Side-chain replacements in a minibinder against a KANL3/Tex30 hydrolase-like protein

The target is a KANL3/Tex30 alpha/beta hydrolase-like domain-containing protein from Alphaproteobacteria.

Target sequence: MTELLWTRPEGDTPTVATLLLAHGAGAAMDSGFMNRFAGHAAAAGLAIARFEFAYMAARRAGGPKRPPPKADQLIGEYQTALQDVLKSVEGPVLVGGKSMGGRVAAMLTGGSSLPKRVSGVVCLGYPFHPQGKPDDWRMAPLEGARRPVLIAQGDRDGFGNATELAEVTLPAHVELVWLEDGNHDLAPRGASPATWDGNLALAAKAAADFARRLAAA

Starting binder, 89 residues: MSEDEVELLDVIKLSSGAKYLLVRYRGELFAVSLDLVKPYEDPLKAIEEKIWEGLHDGYATAEPVDDPELKEKVKEYEKKYGKKIKVEG

Computed backbone of the complex, before any changes:
């Protein structure tokens, strides 16, 4: 049984879909980024389920800090969490995550046995290429995804910025929303008229609207 | 204990007002943008999180660092400490 951290719409806000949300490589499921995004997404009508990959969860028990394991293991852990979510909720489910977590979610949707209830992928800061290696693009998870993909990306993201992406043709099933002056956390610089919470709220609204469009199809 | 501890060594101040925290973590040196971590409730934990993100997916900067003043100051600190500095910003 995967331990899930839930953030749900309050009051009379309807729940459009559940988004299973994975963390990035360096931070836990309850980091400032993850907490803020989950709050905004719930306000927009998404139920957010968060889980931790085993390497990250081990840190809470006082275990050693280790890098993430290889993608196959991460995909398997994501699949286990997804099965638990599918058993516990009704209606559409989206998969997604921050950075690494979004990439793993996209890879997961490339599998041939994906339930139809799993209707889309949400990536927050997709790591198109490693920083320092701008010729090493990670397009295969996006190309292989068998569900629509929404990417919410800071336009100054060092793992793939707006200038770079202007020269790239994305697959037809991938749509991209730019967050003004945003870095890899979607956070703008201090001088920007954009704010971190503003960008996160826009990303959350885009994710909720994406889910509504998928449910109407 | 000391292996996983973030040690603050200095603050690199740019003429623009931007600040970078020079830290040691697991024997390596990092310059982490203050603006990147100060919004977090625990900035020391946020520094560690950004370091791990960068080690896995490359440096966790919003874009390639192309600030000549920062590059110059980083080189001076590299000479002082005898080690390369990874910039997170």
């Amino acid at each position: 049984m995967t331990e899930l951290l839930w953030t749900r719409p309050e009051g009379d806000t309807p729940t459009v879909a559940t988004l299973l949300l994975a963390h990035g490589a360096g931070a836990a499921m309850d980091s400032g980024f993850m907490n803020r995004f989950a709050g905004h997404a719930a306000a927009a009508g998404l139920a957010i389920a968060r889980f931790e990959f085993a390497y990250m969860a081990a840190r809470r028990a006082g275990g050693p800090k280790r890098p993430p394991p290889k993608a196959d293991q991460l995909i398997g852990e994501y699949q286990t969490a997804l099965q638990d979510v599918l058993k516990s909720v009704e209606g559409p489910v989206l998969v997604g995550g921050k950075s690494m977590g979004g990439r793993v979610a996209a890879m997961l949707t490339g599998g041939s046995s994906l339930p139809k209830r799993v209707s889309g992928v949400v990536c927050l800061g997709y790591p198109f290429h490693p920083q320092g290696k701008p010729d090493d693009w990670r397009m295969a998870p996006l190309e292989g995804a068998r569900r629509p993909v929404l990417i919410a990306q800071g336009d100054r993201d060092g793992f793939g910025n707006a200038t770079e992406l202007a020269e790239v043709t994305l697959p037809a099933h991938v749509e991209l929303v730019w967050l003004e002056d945003g870095n890899h956390d979607l956070a703008p610089r201090g001088a920007s008229p954009a704010t971190w919470d503003g960008n996160l709220a826009l990303a959350a609204k885009a994710a909720a609207d994406f889910a509504r469009r998928l449910a109407a199809a | 204990m000391s292996e996983d501890e973030v040690e603050l060594l200095d603050v690199i101040k740019l003429s623009s007002g931007a600040k970078y925290l020079l830290v040691r973590y697991r024997g390596e040196l990092f310059a982490v943008s203050l603006d990147l971590v100060k919004p977090y409730e625990d900035p020391l934990k946020a520094i560690e999180e950004k370091i791990w993100e960068g080690l896995h997916d490359g440096y966790a900067t919003a874009e390639p660092v192309d600030d000549p003043e920062l590059k110059e100051k980083v080189k001076e600190y590299e000479k002082k400490y005898g080690k390369k500095i990874k910039v997170e910003g």

Every structure and binding effect described here is a computational prediction, not a measurement.

Trial 1. E48Y replaces a glutamate in the binder's first helix that lies against target K65 and forms a salt bridge with it. Applied to this binder, the replacement is predicted to be highly detrimental to binding. The variant cannot be placed reliably on the target, so its contacts are unknown. A likely cause is that neutral tyrosine cannot supply the charge that pairs with the lysine. The starting binder remains the best design so far.

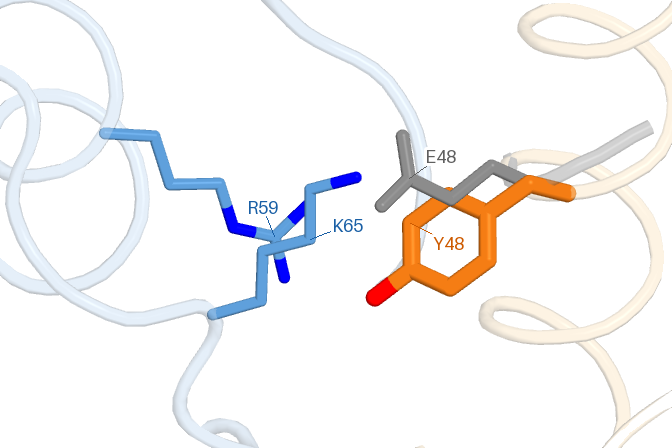
E48Y is shown near target R59 and K65, with the old side chain in gray, the new one in orange and target residues in blue. The close-ups each come from a single predicted structure, whose polar contacts are dashed; the description keeps to bonds found in a majority of the models.

Trial 2. T61Y changes a binder loop threonine that hydrogen-bonds to target Q131. The expectation is that binding stays about the same. The tyrosine loses that bond and only grazes target Q131 and G132, which suggests that the bond contributes little. T61 stays.

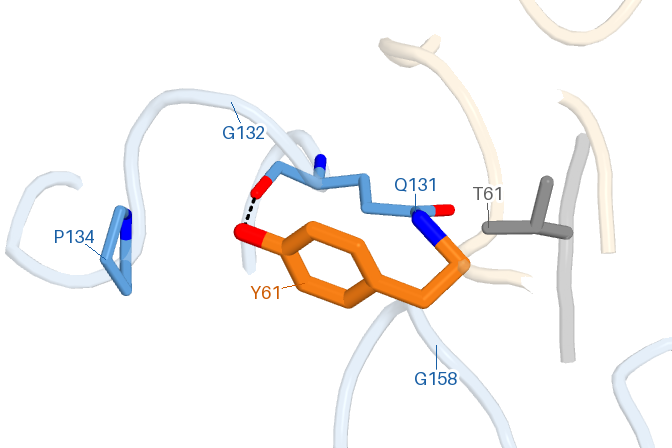
T61Y is shown with target Q131, G132, P134 and G158.

Trial 3. G89M gives a side chain to the binder's last residue, which has no lasting contact with the target. Should the binder carry it, its predicted affinity rises sharply. The backbone of M89 hydrogen-bonds to target Q131. Elsewhere, binder D35 and L36 settle against target R189 and N183 respectively, and binder D57 gains a backbone hydrogen bond to target R138, while binder R26 loses its bond to the backbone of target K65. Methionine is less flexible in its backbone than glycine and may steady the chain end, though the distant changes could also contribute. G89M is carried forward.

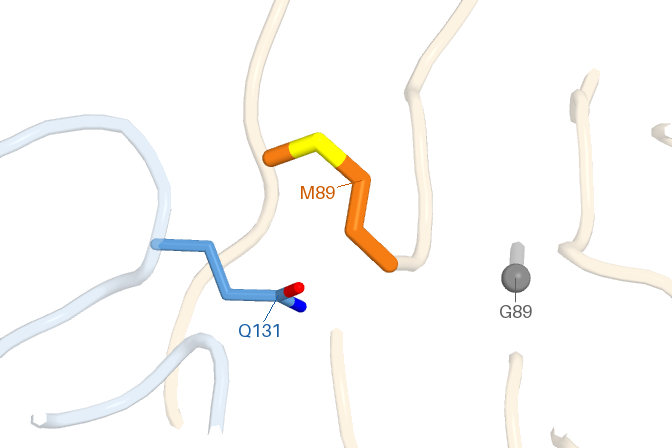
G89M is shown with target Q131.

Trial 4. E53F replaces a first-helix glutamate that forms a salt bridge with target K98 and sits near the like charge of target D185. The modelled interaction loses a great deal of strength against the best design so far. No dependable bound arrangement emerges. Losing the lysine's charge partner probably costs more than is saved by easing repulsion from the aspartate. E53 stays.

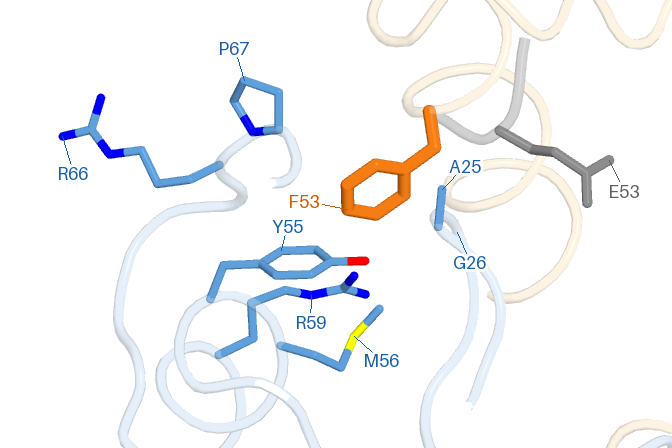
E53F is shown with target residues including A25, G26, R59, R66 and P67.

Trial 5. Y59V alters a binder loop tyrosine that only brushes target Q131 and G132. The predicted direction for binding is steeply downward. The variant has no trustworthy placement, and the tyrosine's light contacts do not explain so large a loss. The ring may support the binder's own structure, or the branched valine may suit this loop poorly. Y59 stays.

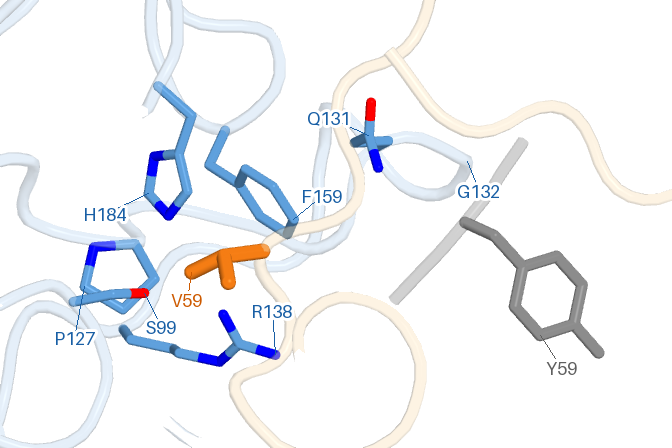
Y59V is laid onto the earlier design's pose, with target residues including Q131, G132, R138 and F159.

Trial 6. P64Q exchanges a binder loop proline that rests against target G132. Checked in silico, it looks like an upgrade. The glutamine keeps that contact and also reaches target K133, while binder A60 eases away from target Q131. A longer, polar side chain plausibly fits this polar target loop better, and removing the proline ring may let the backbone adjust. P64Q joins G89M in the best design so far.

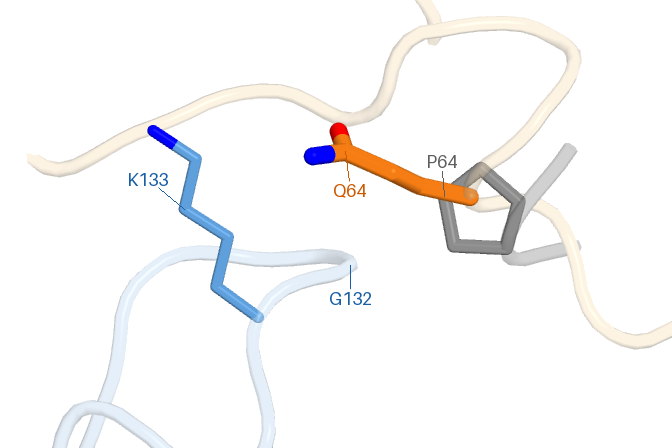
P64Q is shown with target G132 and K133.

Trial 7. D57E lengthens a first-helix aspartate that hydrogen-bonds to target S99, lies against F159 and bonds through its backbone to R138. The replacement is predicted to be roughly neutral for binding. The glutamate keeps the latter two contacts and trades the S99 bond for one to the backbone of target M100. It also touches target M100 and P127 and forms salt bridges with R103 and R138. The cost of ordering and burying a longer charged side chain may cancel these additions, so more contacts need not mean a better design. D57 stays.

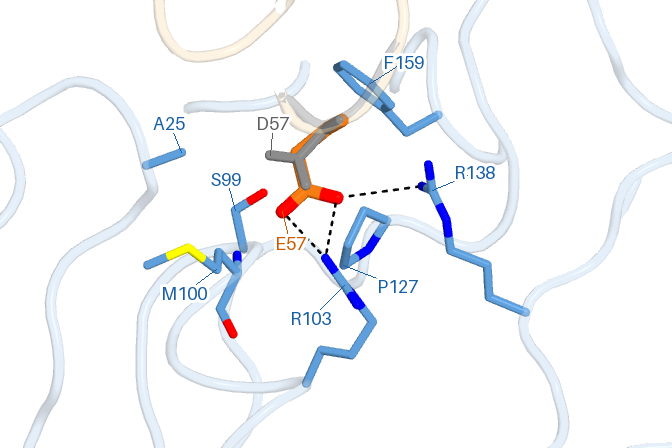
D57E is shown with target residues including S99, M100, R103, P127, R138 and F159.

Trial 8. A60I enlarges a binder loop alanine that sits at the edge of contact with target Q131 and G132. The expectation is that it weakens binding. The isoleucine presses against target Q131, and binder Q64 bonds to the backbone of target G132. Binder D57 gains a backbone bond with target Q131 and a salt bridge with R138, but loses its hydrogen bonds to S99 and R138. Binder D35 also loses its backbone bond to target N183. The added bulk seems to push the interface into a less favorable arrangement, and A60 stays.

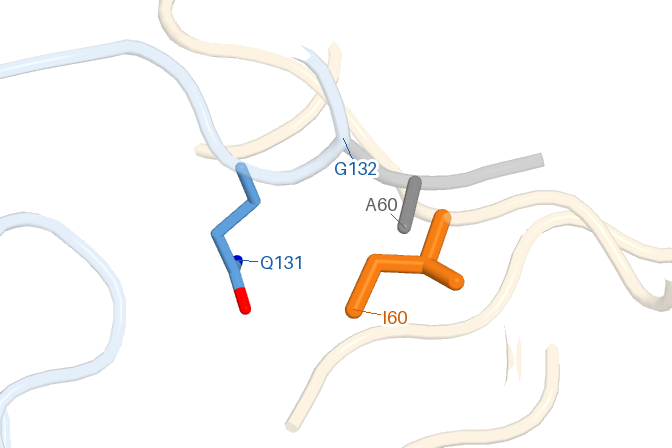
A60I is shown with target Q131 and G132.

Trial 9. E49R reverses the charge of a first-helix residue lying against target G26 and A27. Should the binder carry it, its computed affinity falls sharply. The arginine keeps both contacts and forms a salt bridge with target D185, but comes close to positively charged target K98. Binder D35 trades its backbone bond to target N183 for another hydrogen bond there and a salt bridge with R156. Binder L36 leaves target N183, and binder V37 takes over from P39 against target W196. Repulsion from the lysine and the shifted loop may both outweigh the new charge pairs. E49 stays.

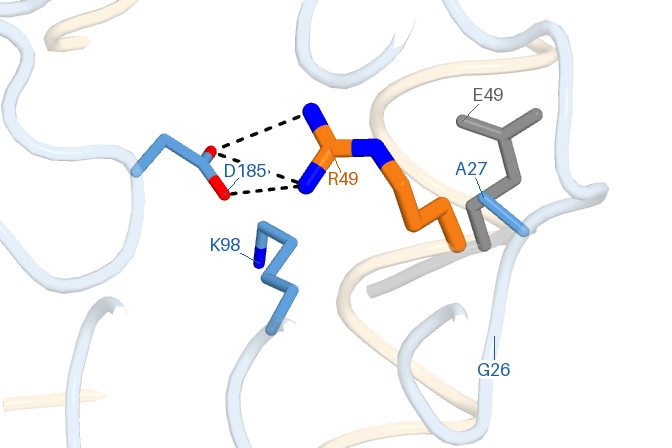
E49R is shown with target G26, A27, K98 and D185.

Trial 10. E53F is now applied to the design carrying P64Q, where the helix glutamate still pairs with target K98 near D185. The modelled interaction is much weaker than that of the best design so far. This time the phenylalanine can be placed, and it touches target A25. That small nonpolar contact is apparently a poor substitute for the salt bridge, and E53 again stays.

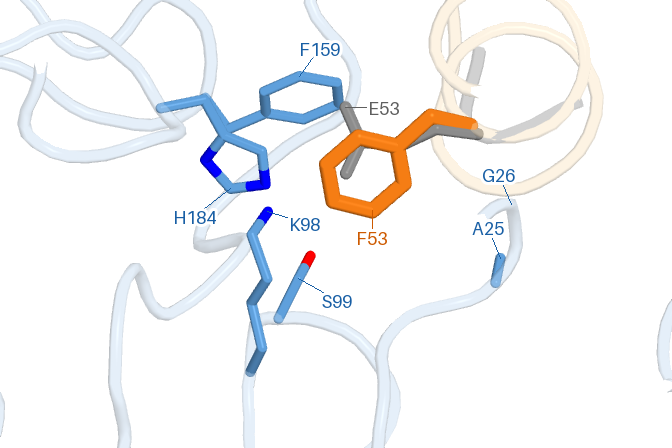
E53F is shown with target residues including A25, K98, S99 and H184.

Trial 11. R26W replaces a binder loop arginine that now only skims target K65. The predicted effect on binding has no clear direction. The tryptophan makes no persistent target contact, so there is probably little to lose or gain here. R26 stays.

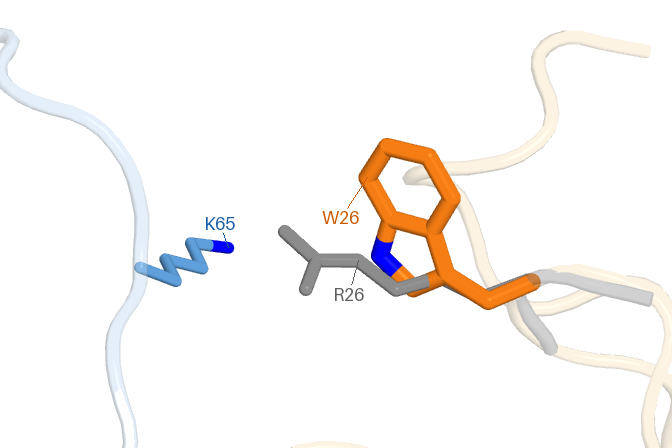
R26W is shown with target K65.

Trial 12. P39L changes a binder loop proline that sits against target W196. Checked in silico, it looks like a major downgrade. The leucine still touches W196 and adds a backbone hydrogen bond to target R36. Binder L36 moves from target N183 to D185, and binder D35 loses its backbone bond to N183. Binder W52 gains contact with target G26, while binder D57 swaps its bond to target S99 for a backbone bond with Q131. Leucine's reach may displace the loop from its seat on target N183. P39 stays.

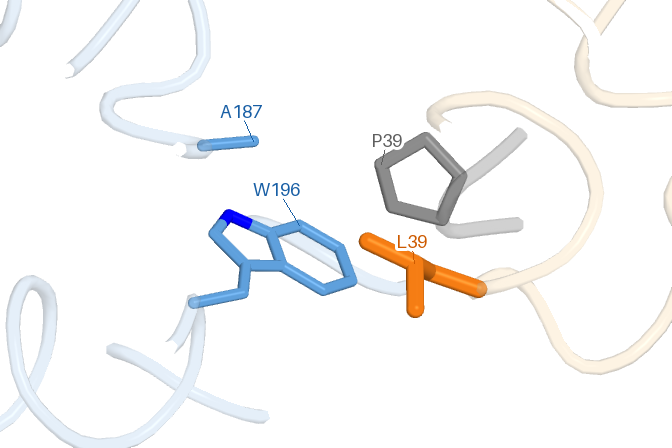
P39L is shown with target A187 and W196.

Trial 13. W52V shrinks a first-helix tryptophan that lies along target K65, R66 and P67. Applied to this binder, it is predicted to be about neutral for binding. The valine touches target G26 instead, and binder D57 loses its hydrogen bond to target S99. The contacts do not explain this tolerance, but the large ring appears dispensable. With no gain from the change, W52 stays.

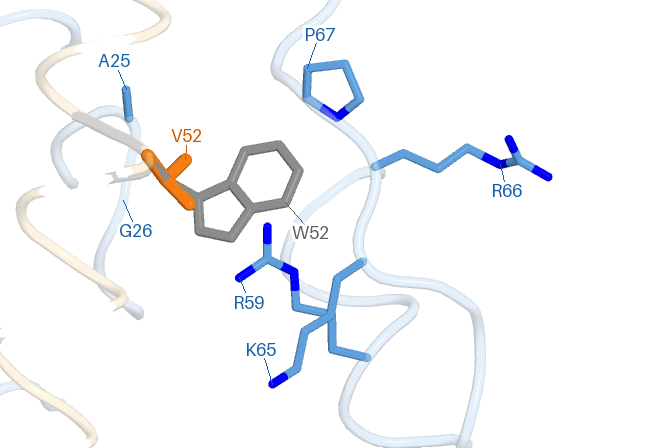
W52V is shown with target residues including G26, K65, R66 and P67.

Trial 14. P39V returns to the binder loop proline that rests on target W196. The expectation is that binding is essentially unchanged. The valine keeps that contact and adds target A187, without the rearrangement seen with leucine. Taken together, the variants suggest that this position needs a compact nonpolar side chain, though not necessarily proline's ring. P39 stays.

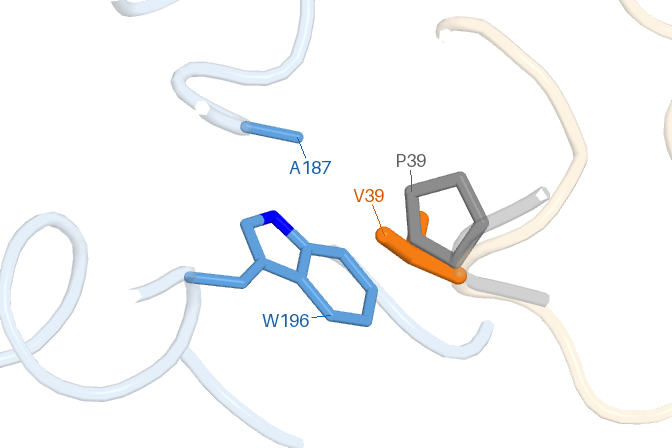
P39V is shown with target A187 and W196.

Trial 15. R26Y puts tyrosine in place of the binder loop arginine that grazes target K65. Should the binder carry it, its predicted affinity holds about steady. Like tryptophan, tyrosine finds no stable contact, which fits a position at the margin of the interface. R26 stays.

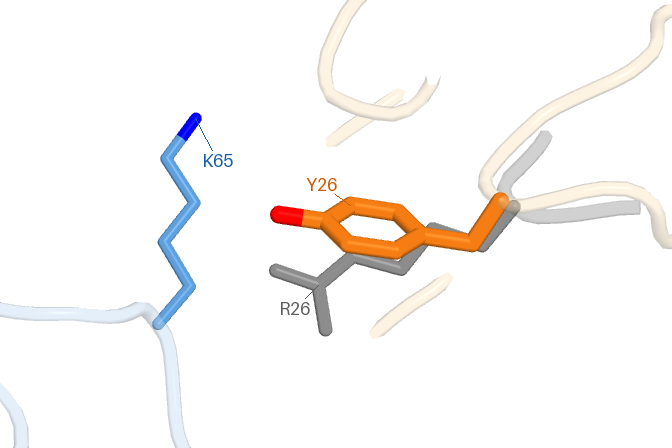
R26Y is shown with target K65.

Trial 16. M89L replaces the binder's terminal methionine, whose backbone hydrogen-bonds to target Q131. The modelled interaction keeps roughly the strength of the best design so far. Leucine makes the same bond, so the advantage over glycine probably does not depend on methionine's particular shape or its sulfur. M89 stays.

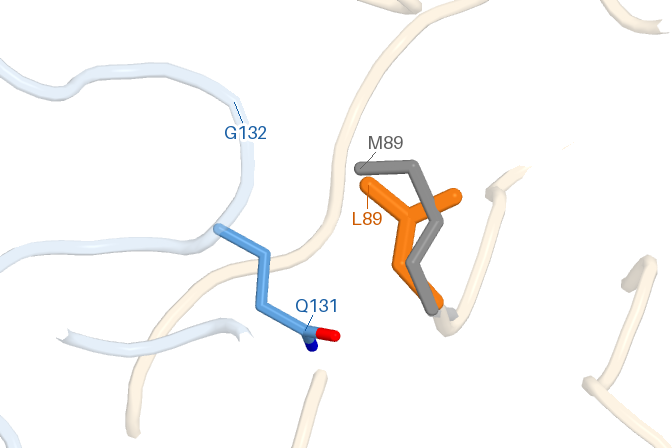
M89L is shown with target Q131 and G132.

Trial 17. K38M removes the charge from a binder loop residue with no sustained target contact. Predicted binding moves neither clearly up nor down. The methionine also stays clear of the target, although neighboring binder P39 gains contact with target A187. This side chain seems to matter little to the interface, and K38 stays.

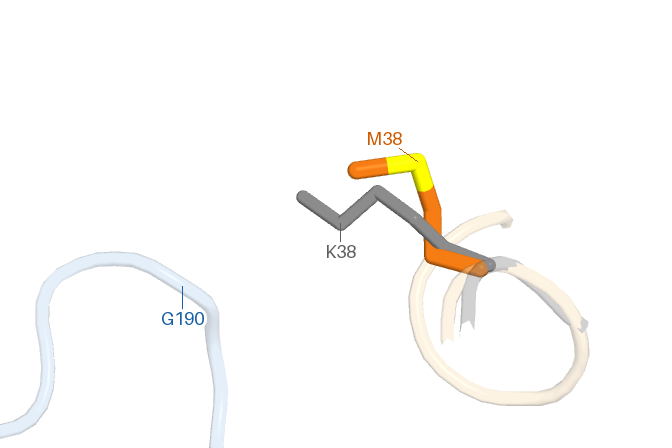
K38M is shown with target G190.

The best design overall carries G89M and P64Q. It is predicted to bind far better than the starting binder, and its interface is modelled with confidence.

Final binder sequence: MSEDEVELLDVIKLSSGAKYLLVRYRGELFAVSLDLVKPYEDPLKAIEEKIWEGLHDGYATAEQVDDPELKEKVKEYEKKYGKKIKVEM

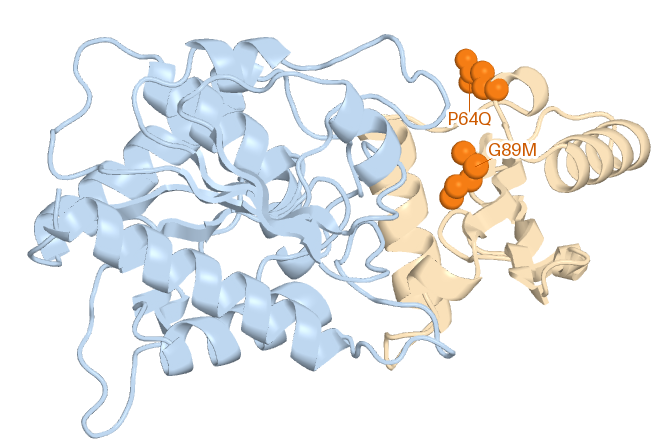
The whole final complex is shown with the target in pale blue, the binder in pale orange and the side chains that differ from the start as orange spheres.

The predictions favor a first helix whose charges complement the target, with glutamates at binder positions 48 and 53 to pair with target K65 and K98. Binder K50 pairs with target D185, and binder H56 lies against target A25, P68 and M100, though neither is varied here. Position 57 accepts either acidic residue, and position 52 accepts valine as well as tryptophan.

Outside the helix, they favor compact proline or valine at binder position 39 against target W196, which the untested binder Y40 also touches, with binder D35 and L36 seated on target N183. Along target Q131 to K133, the preferred binder residues are tyrosine at 59, a small residue at 60, glutamine at 64, and methionine or leucine at 89. The replacements tried at 26, 38 and 61 make little predicted difference.

The changes to avoid, on these predictions, are aromatic rings in place of the glutamates at 48 and 53, arginine at 49, valine at 59, and the extra bulk of leucine at 39 or isoleucine at 60, even where they create new contacts.